Nanobody variants against a bacterial EndoU nuclease domain

The target is an EndoU nuclease domain-containing protein from Pseudomonadota, and the sequence here may be a single domain of it. The nanobody's site covers one face of a helix, neighbouring strands and the surrounding loops.

Target sequence: MWPGQPGKTVFPRSWSADKIVHEVGDIATSPNTKWYAQTGTGGIYTSKGDPAKWVAYEVRDGVRMRVVYQPATGKVVTAFPDNAPIPTYKPIK

Starting nanobody: QLQLVESGGGLVQAGGSMRLSCAASRNDGILNMGWHRQAPGKQRELVAKIVHGVEEYADSVKGRFTISRDNTKNTVYLQMNSLKVEDTAVYYCAADDFYDDRTYWGQGTQVTVSS

Computed backbone of the complex, before any changes:
């Protein structure tokens, strides 16, 4: 787990649990976060009616973080540093 | 914990307009702000929800109600136009708190539409 795997990295050891939660929370709640549709076409639900997943890639203190958020439930599904090539996703506003 | 305070309700004649406001007690960690309503003898229902600029509306209010959010004040608004007697209900603000993973509700504000 520590150190990171190929394409994914671990958080720096200098980041406390509180720092991690803060950065994830800021990405998830900031009006400036640019979200992309991981599933669906940009709505809160997919065309099949499942809760959509939105993904953001944001740099915080030199760490590129991938955050997956589910707007229908208000939950962050996953969040971790990720340096893998970014797939082509459709932008959400 | 997170507190939500609604305001703006009251009595209005059918065809009229009214604007509801909901202020959150905290500026950060607030997700999925929206409005629900509960008429007497009915279940609480979603009216409108805004998530990072993506708006959802109940079919019964589309074209008449508009939700908006002022992120600098962490306040959500519901502009209600062309009001109908059927819109009479207690309106509740709701939001999700990122840090404790819970949904919080305001105390509600009464909207009464008279014919």
């Amino acid at each position: 787990m520590w150190p990171g795997q190929p394409g994914k990295t671990v958080f720096p050891r200098s980041w406390s649990a509180d720092k991690i939660v803060h950065e994830v929370g800021d990405i998830a709640t900031s009006p400036n976060t640019k979200w992309y549709a991981q599933t669906g076409t940009g709505g809160i639900y997919t065309s099949k009616g499942d809760p959509a997943k939105w993904v953001a890639y944001e740099v915080r203190d030199g760490v590129r973080m991938r955050v997956v958020y589910q707007p229908a439930t208000g939950k962050v599904v996953t969040a971790f540093p990720d340096n893998a090539p970014i797939p082509t996703y459709k932008p959400i506003k | 914990q997170l507190q939500l305070v609604e305001s703006g309700g009251g009595l209005v004649q059918a065809g009229g307009s009214m604007r509801l406001s909901c202020a959150a007690s905290r500026n950060d960690g607030i997700l999925n702000m929206g409005w629900h309503r509960q008429a007497p003898g009915k279940q609480r229902e979603l009216v409108a929800k805004i998530v990072h600029g993506v708006e959802e509306y109940a079919d019964s209010v589309k074209g008449r109600f508009t939700i908006s959010r002022d992120n600098t004040k962490n306040t959500v608004y519901l502009q209600m136009n062309s009001l109908k007697v059927e819109d009479t209900a207690v309106y509740y603000c709701a939001a999700d708190d990122f840090y404790d993973d819970r949904t919080y509700w305001g105390q509600g504000t009464q909207v009464t539409v008279s014919s």

All structures and binding effects below are computed, and however plausible, none has been measured. Numbering is sequential along each chain, with no antibody scheme. Each round mutates the reference, the best nanobody so far, and is compared with it. Mutated residues always belong to the binder.

Round 1 makes L31->Y + E56->F. In CDR1, L31 rests against target T29 and Y69, while E56 in CDR2 lies against target Y45. Predicted binding is stronger, and the variant becomes the reference. Y31 keeps both contacts and adds target G74, hydrogen bonding to its backbone, while F56 meets target Y45. A ring probably suits that tyrosine better than a carboxylate, though either mutation could contribute.

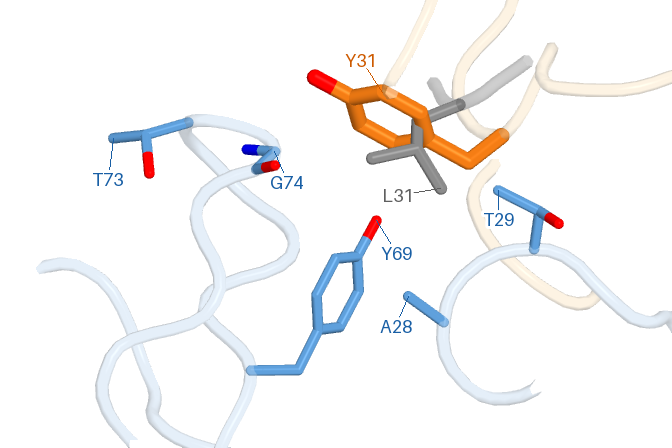
L31->Y near target T29, Y69 and G74, with the old side chain gray, the new one orange and target residues blue. Here and below, any dashes link polar atoms that lie close in one sampled model; only those that persist from model to model count as bonds in the text.

Round 2 tries F56->E, reverting the residue beside target Y45. The modelled interface deteriorates sharply. No reliable pose emerges, which suggests that the ring matters, at least with binder Y31 present.

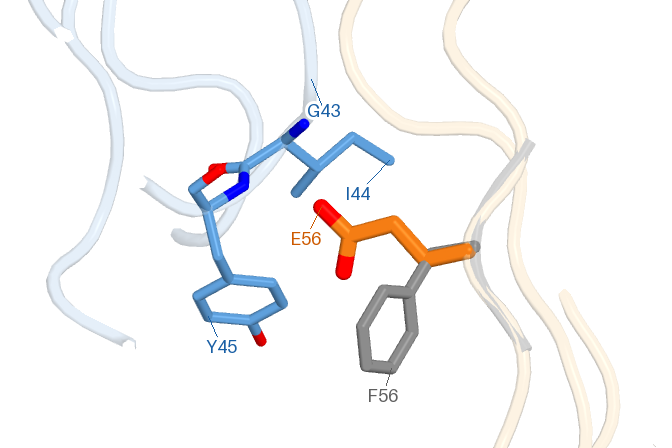
F56->E overlaid on the earlier pose, beside target I44 and Y45.

Round 3 combines H52->F + Y99->L. H52 in CDR2 hydrogen bonds to the target A28 backbone amid target T29, W35 and W54. Y99 in CDR3 touches target V21 and G25 and bonds to the D26 backbone. Predicted binding is far weaker, with no convincing placement. Neither new side chain can hydrogen bond, so either could be responsible.

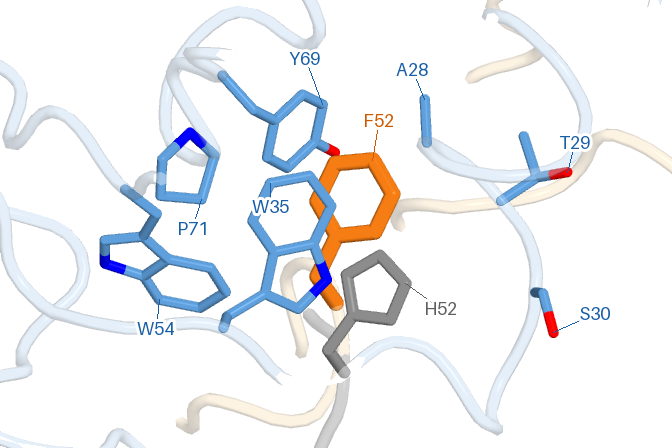
H52->F overlaid on the earlier pose, among target A28, W35 and W54.

Round 4 tests F98->Y + D101->E in CDR3. F98 covers target V24, G25, A28, T29 and V76, and D101 forms a salt bridge with target K75. The result is much weaker predicted binding and an uncertain pose. A buried hydroxyl or an overlong acid might explain it.

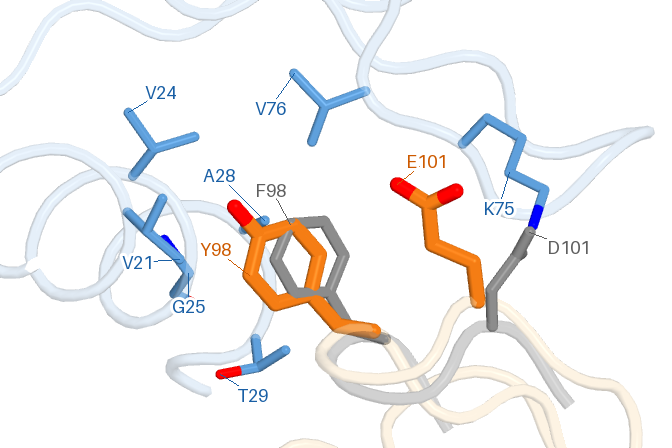
F98->Y + D101->E near target G25, K75 and V76.

In round 5, H52->T + D101->L replaces the histidine beside target W35 and W54 and the partner of target K75. The modelled interface deteriorates greatly, leaving no dependable contacts to inspect. Losing the ring, the salt bridge or both may be the cause.

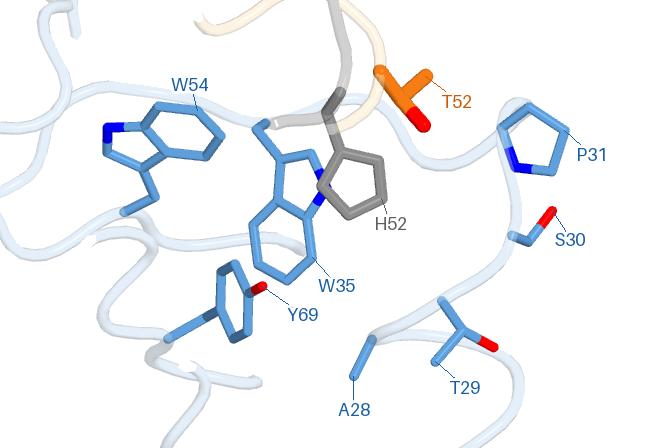
H52->T overlaid on the earlier pose, near target A28, W35 and W54.

Round 6 makes Y31->M + F56->Y, where Y31 touches target T29, Y69 and G74, and F56 touches target Y45. Predicted binding is about unchanged, and the reference stays. M31 contacts target A28 and Y69, Y56 reaches target I44 as well as Y45, and binder D96 meets target G74. Position 31 loses its hydrogen bond, and binder F98 and Y99 lose some helix contacts, so gains and losses may cancel.

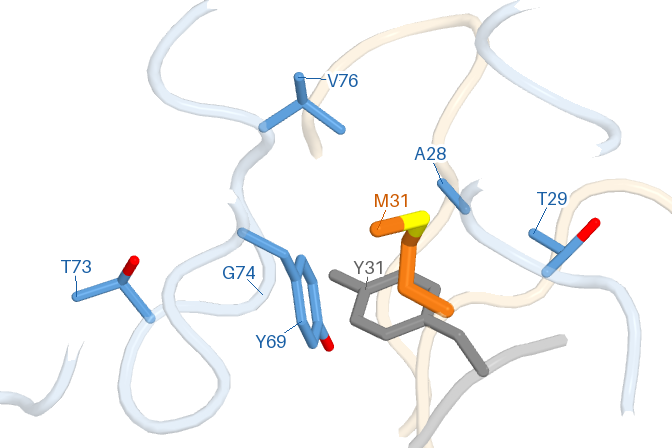
Y31->M near target A28, Y69 and G74.

Round 7 pairs N32->E + D101->Y. N32 in CDR1 hydrogen bonds to the target P71 backbone, and D101 pairs with target K75. Predicted binding is far weaker, and the nanobody cannot be placed reliably. Glutamate cannot donate a hydrogen bond, and either larger side chain may crowd the site.

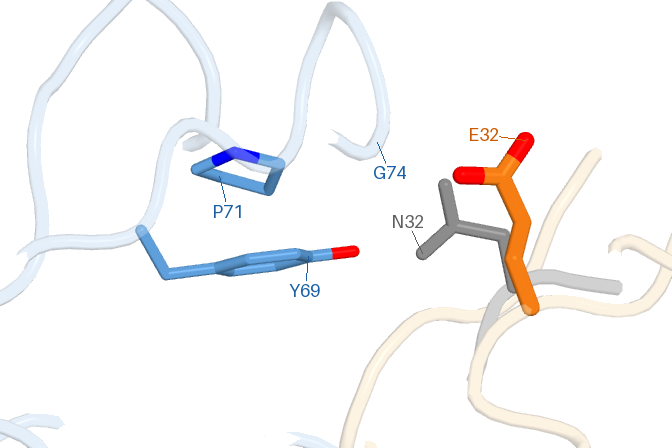
N32->E near target Y69, P71 and G74.

Round 8 tries K49->R + H52->M in CDR2. K49 lies against target I44 and bonds to the A72 backbone, while H52 bonds to target A28 beside the tryptophans. The modelled interface deteriorates severely, with no trustworthy pose. Both backbone bonds may depend on the original side chains' geometry.

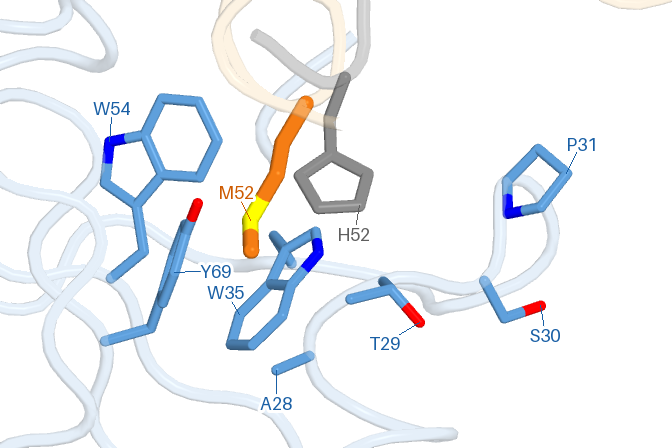
H52->M overlaid on the earlier pose, near target A28, W35 and W54.

In round 9, F56->Q puts an amide in place of the ring on target Y45. Predicted binding is much weaker, and the pose is unresolved. Since neutral glutamine fares like glutamate, the missing ring is a likelier cause than charge.

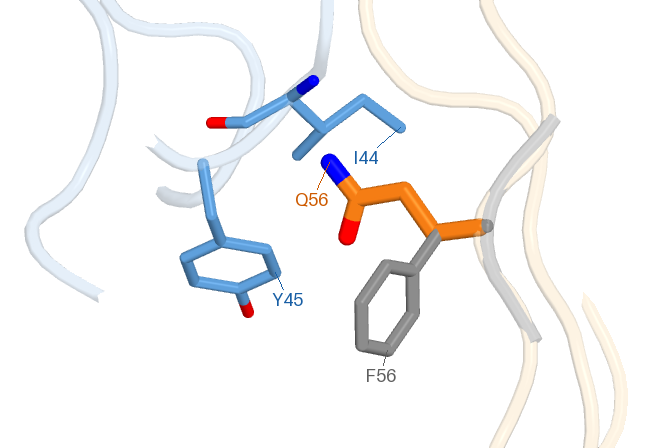
F56->Q overlaid on the earlier pose, beside target I44 and Y45.

Round 10 tests D101->Q at the salt bridge with target K75. The modelled interface improves, making this the new reference. Q101 hydrogen bonds to target K75, while binder Y31 and H52 gain bonds to the backbones of target T73 and S30, respectively. The charge appears dispensable, and the amide may let the loops settle more favorably.

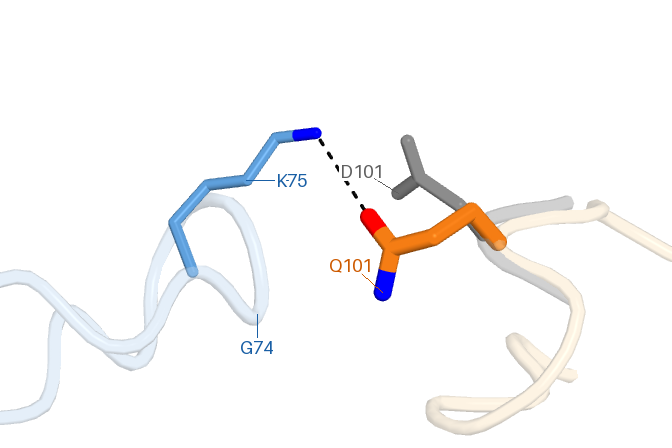
D101->Q beside target G74 and K75.

Round 11 combines K49->V + E55->M in CDR2. K49 contacts target I44 and A72, whereas E55 only grazes I44. Predicted binding is far weaker, without a credible pose. Valine cannot make lysine's bond to the target backbone, a plausible cause, although neither mutation is tested alone.

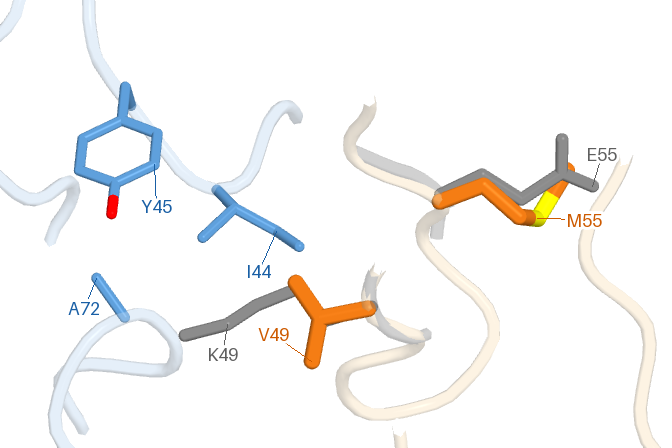
K49->V + E55->M overlaid on the earlier pose, near target I44, Y45 and A72.

Round 12 makes G29->F + I30->L at two CDR1 positions that just brush target T29. The modelled interface deteriorates greatly, and placement becomes uncertain. Such marginal contacts do not explain this, though the loop may need glycine's flexibility.

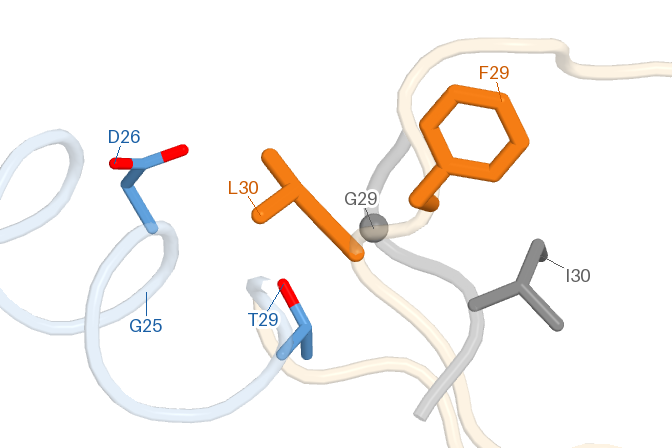
G29->F + I30->L near target G25, D26 and T29.

Round 13 takes Y99->L alone. Here Y99 touches target V21 and G25 and bonds to the backbones of target H22 and D26. Predicted binding is much weaker, with no reliable arrangement. Leucine probably lacks both the reach and the hydroxyl needed along this stretch.

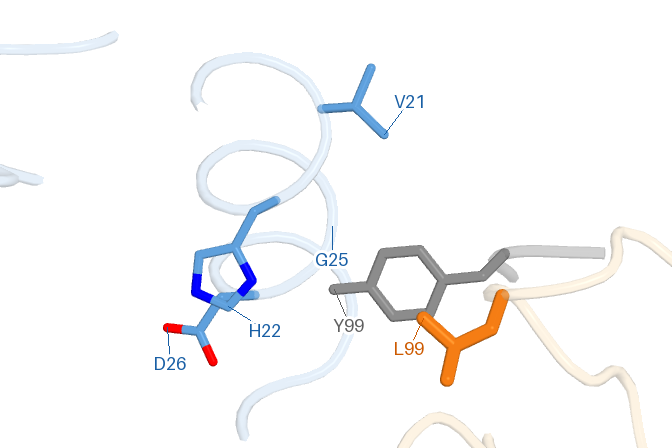
Y99->L near target V21, H22, G25 and D26.

In round 14, F98->Y adds a hydroxyl to the ring lying on target G25, A28, T29 and V76. The modelled interface deteriorates sharply, and no firm pose remains. This largely nonpolar patch may offer the hydroxyl neither room nor a partner, which could also account for round 4.

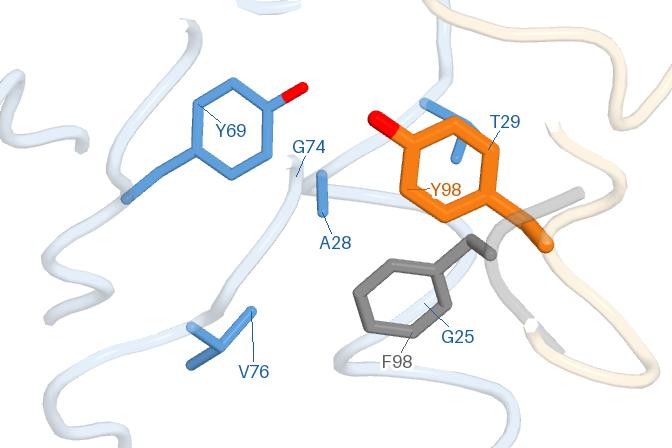
F98->Y overlaid on the earlier pose, near target G25, A28 and V76.

Round 15 tries H52->S. H52 now bonds to target W35 and the A28 and S30 backbones, nestling among target T29, W35 and W54. Far weaker predicted binding follows, with the pose in doubt. Polarity alone seems insufficient, as serine is too short to fill the same space.

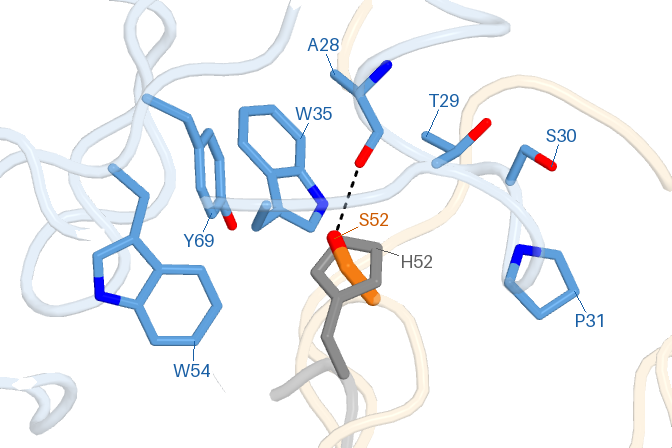
H52->S among target A28, S30, W35 and W54.

Round 16 tests V54->Q in CDR2, where valine sits against target G43, I44 and W54. The modelled interface deteriorates severely and yields no dependable pose. A longer, polar side chain probably suits this hydrophobic spot poorly.

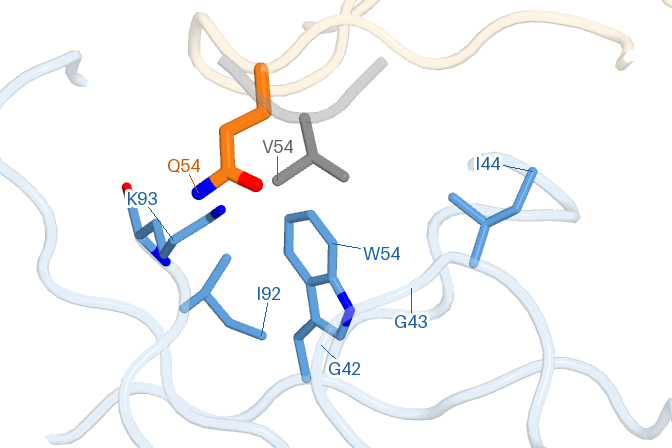
V54->Q near target G43, I44 and W54.

Round 17 pairs G29->Y + F98->I. G29 skims target T29, and F98 spans the target helix and V76. Predicted binding is far weaker, with no settled placement. Branched isoleucine may not replace a flat ring, but losing glycine could also matter.

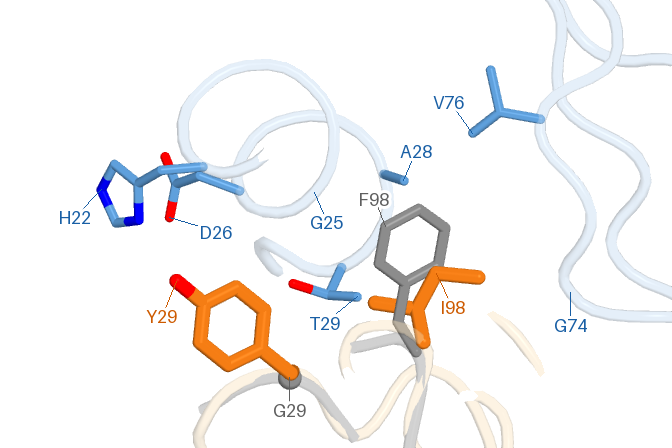
G29->Y + F98->I overlaid on the earlier pose, near target G25, T29 and V76.

Round 18 makes Y31->H + V54->Y. Y31 touches target T29, T73 and G74 and bonds to the T73 backbone, while V54 meets target G43, I44 and W54. The modelled interface deteriorates greatly. H31 bonds to target Y69 and the G74 backbone, and Y54 contacts target W54, I92 and K93. However, binder V51, H52 and F56 lose target I44, W54 and Y45, respectively. The bulky tyrosine may displace CDR2, at a cost that new hydrogen bonds do not repay, though its effect is not isolated.

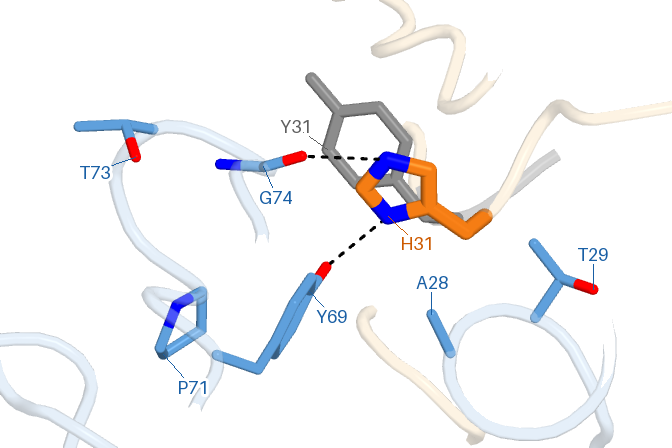
Y31->H near target T29, Y69 and G74.

Round 19 combines Y31->L + N32->G. Y31 contacts target T29, T73 and G74, while N32 now hardly reaches target P71. Predicted binding is stronger, and the variant becomes the reference. L31 fits against target A28, T29 and Y69, and G32 grazes that tyrosine. Binder K49 gains a bond to the target P71 backbone, and binder F56 and D96 gain target I44 and G74, respectively. Binder V51 and V54 lose target I44, and H52 loses its bond to target S30. The smaller pair may let the loops seat better.

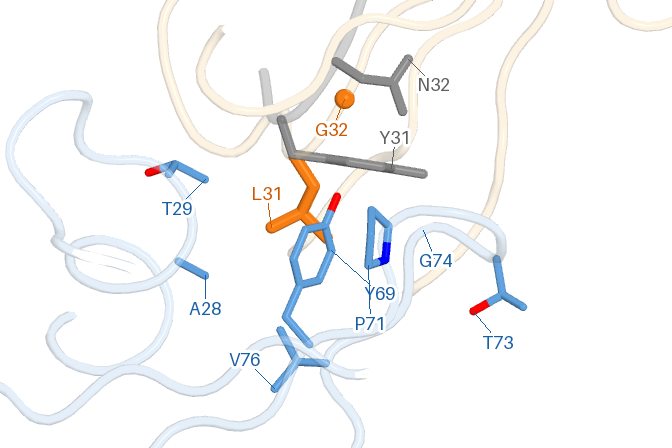
Y31->L + N32->G near target A28, T29, Y69 and P71.

The round 19 variant is the best overall. It differs from the start by N32->G + E56->F + D101->Q, with far stronger predicted binding and a confidently modelled interface.

Final nanobody: QLQLVESGGGLVQAGGSMRLSCAASRNDGILGMGWHRQAPGKQRELVAKIVHGVEFYADSVKGRFTISRDNTKNTVYLQMNSLKVEDTAVYYCAADDFYDQRTYWGQGTQVTVSS

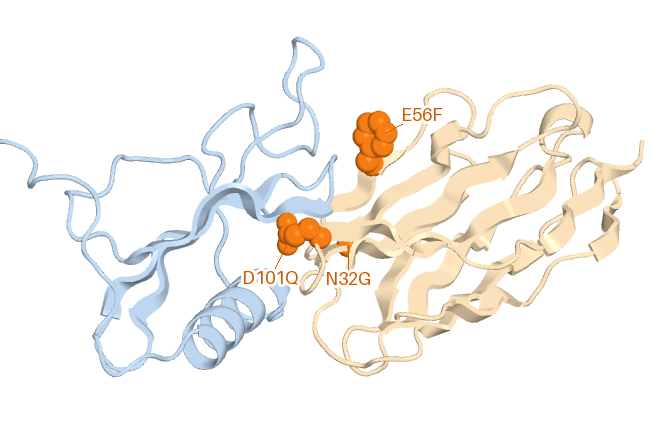
The final complex, with the target pale blue, the binder pale orange and side chains that differ from the start as orange spheres.

The predictions favor a binder that grips this target through CDR2 and CDR3. In CDR2, that means histidine at 52 to combine packing on the target's tryptophans with hydrogen bonding, compact hydrophobic V54, and an aromatic ring at 56 against target Y45. Binder K49 and V51 also carry contacts, though K49 is mutated only in pairs and V51 never. In CDR3, they favor F98 and Y99 along the target helix, and glutamine over aspartate at 101 beside target K75. CDR1 accepts several hydrophobic or aromatic residues at 31 and does best with L31 and G32 together.

The predictions argue against replacing binder H52, or placing glutamine at 54, glutamate or glutamine at 56, tyrosine at 98 or leucine at 99. Bulky rings at binder positions 29 and 54 also look unfavorable, on the less certain evidence of paired mutations.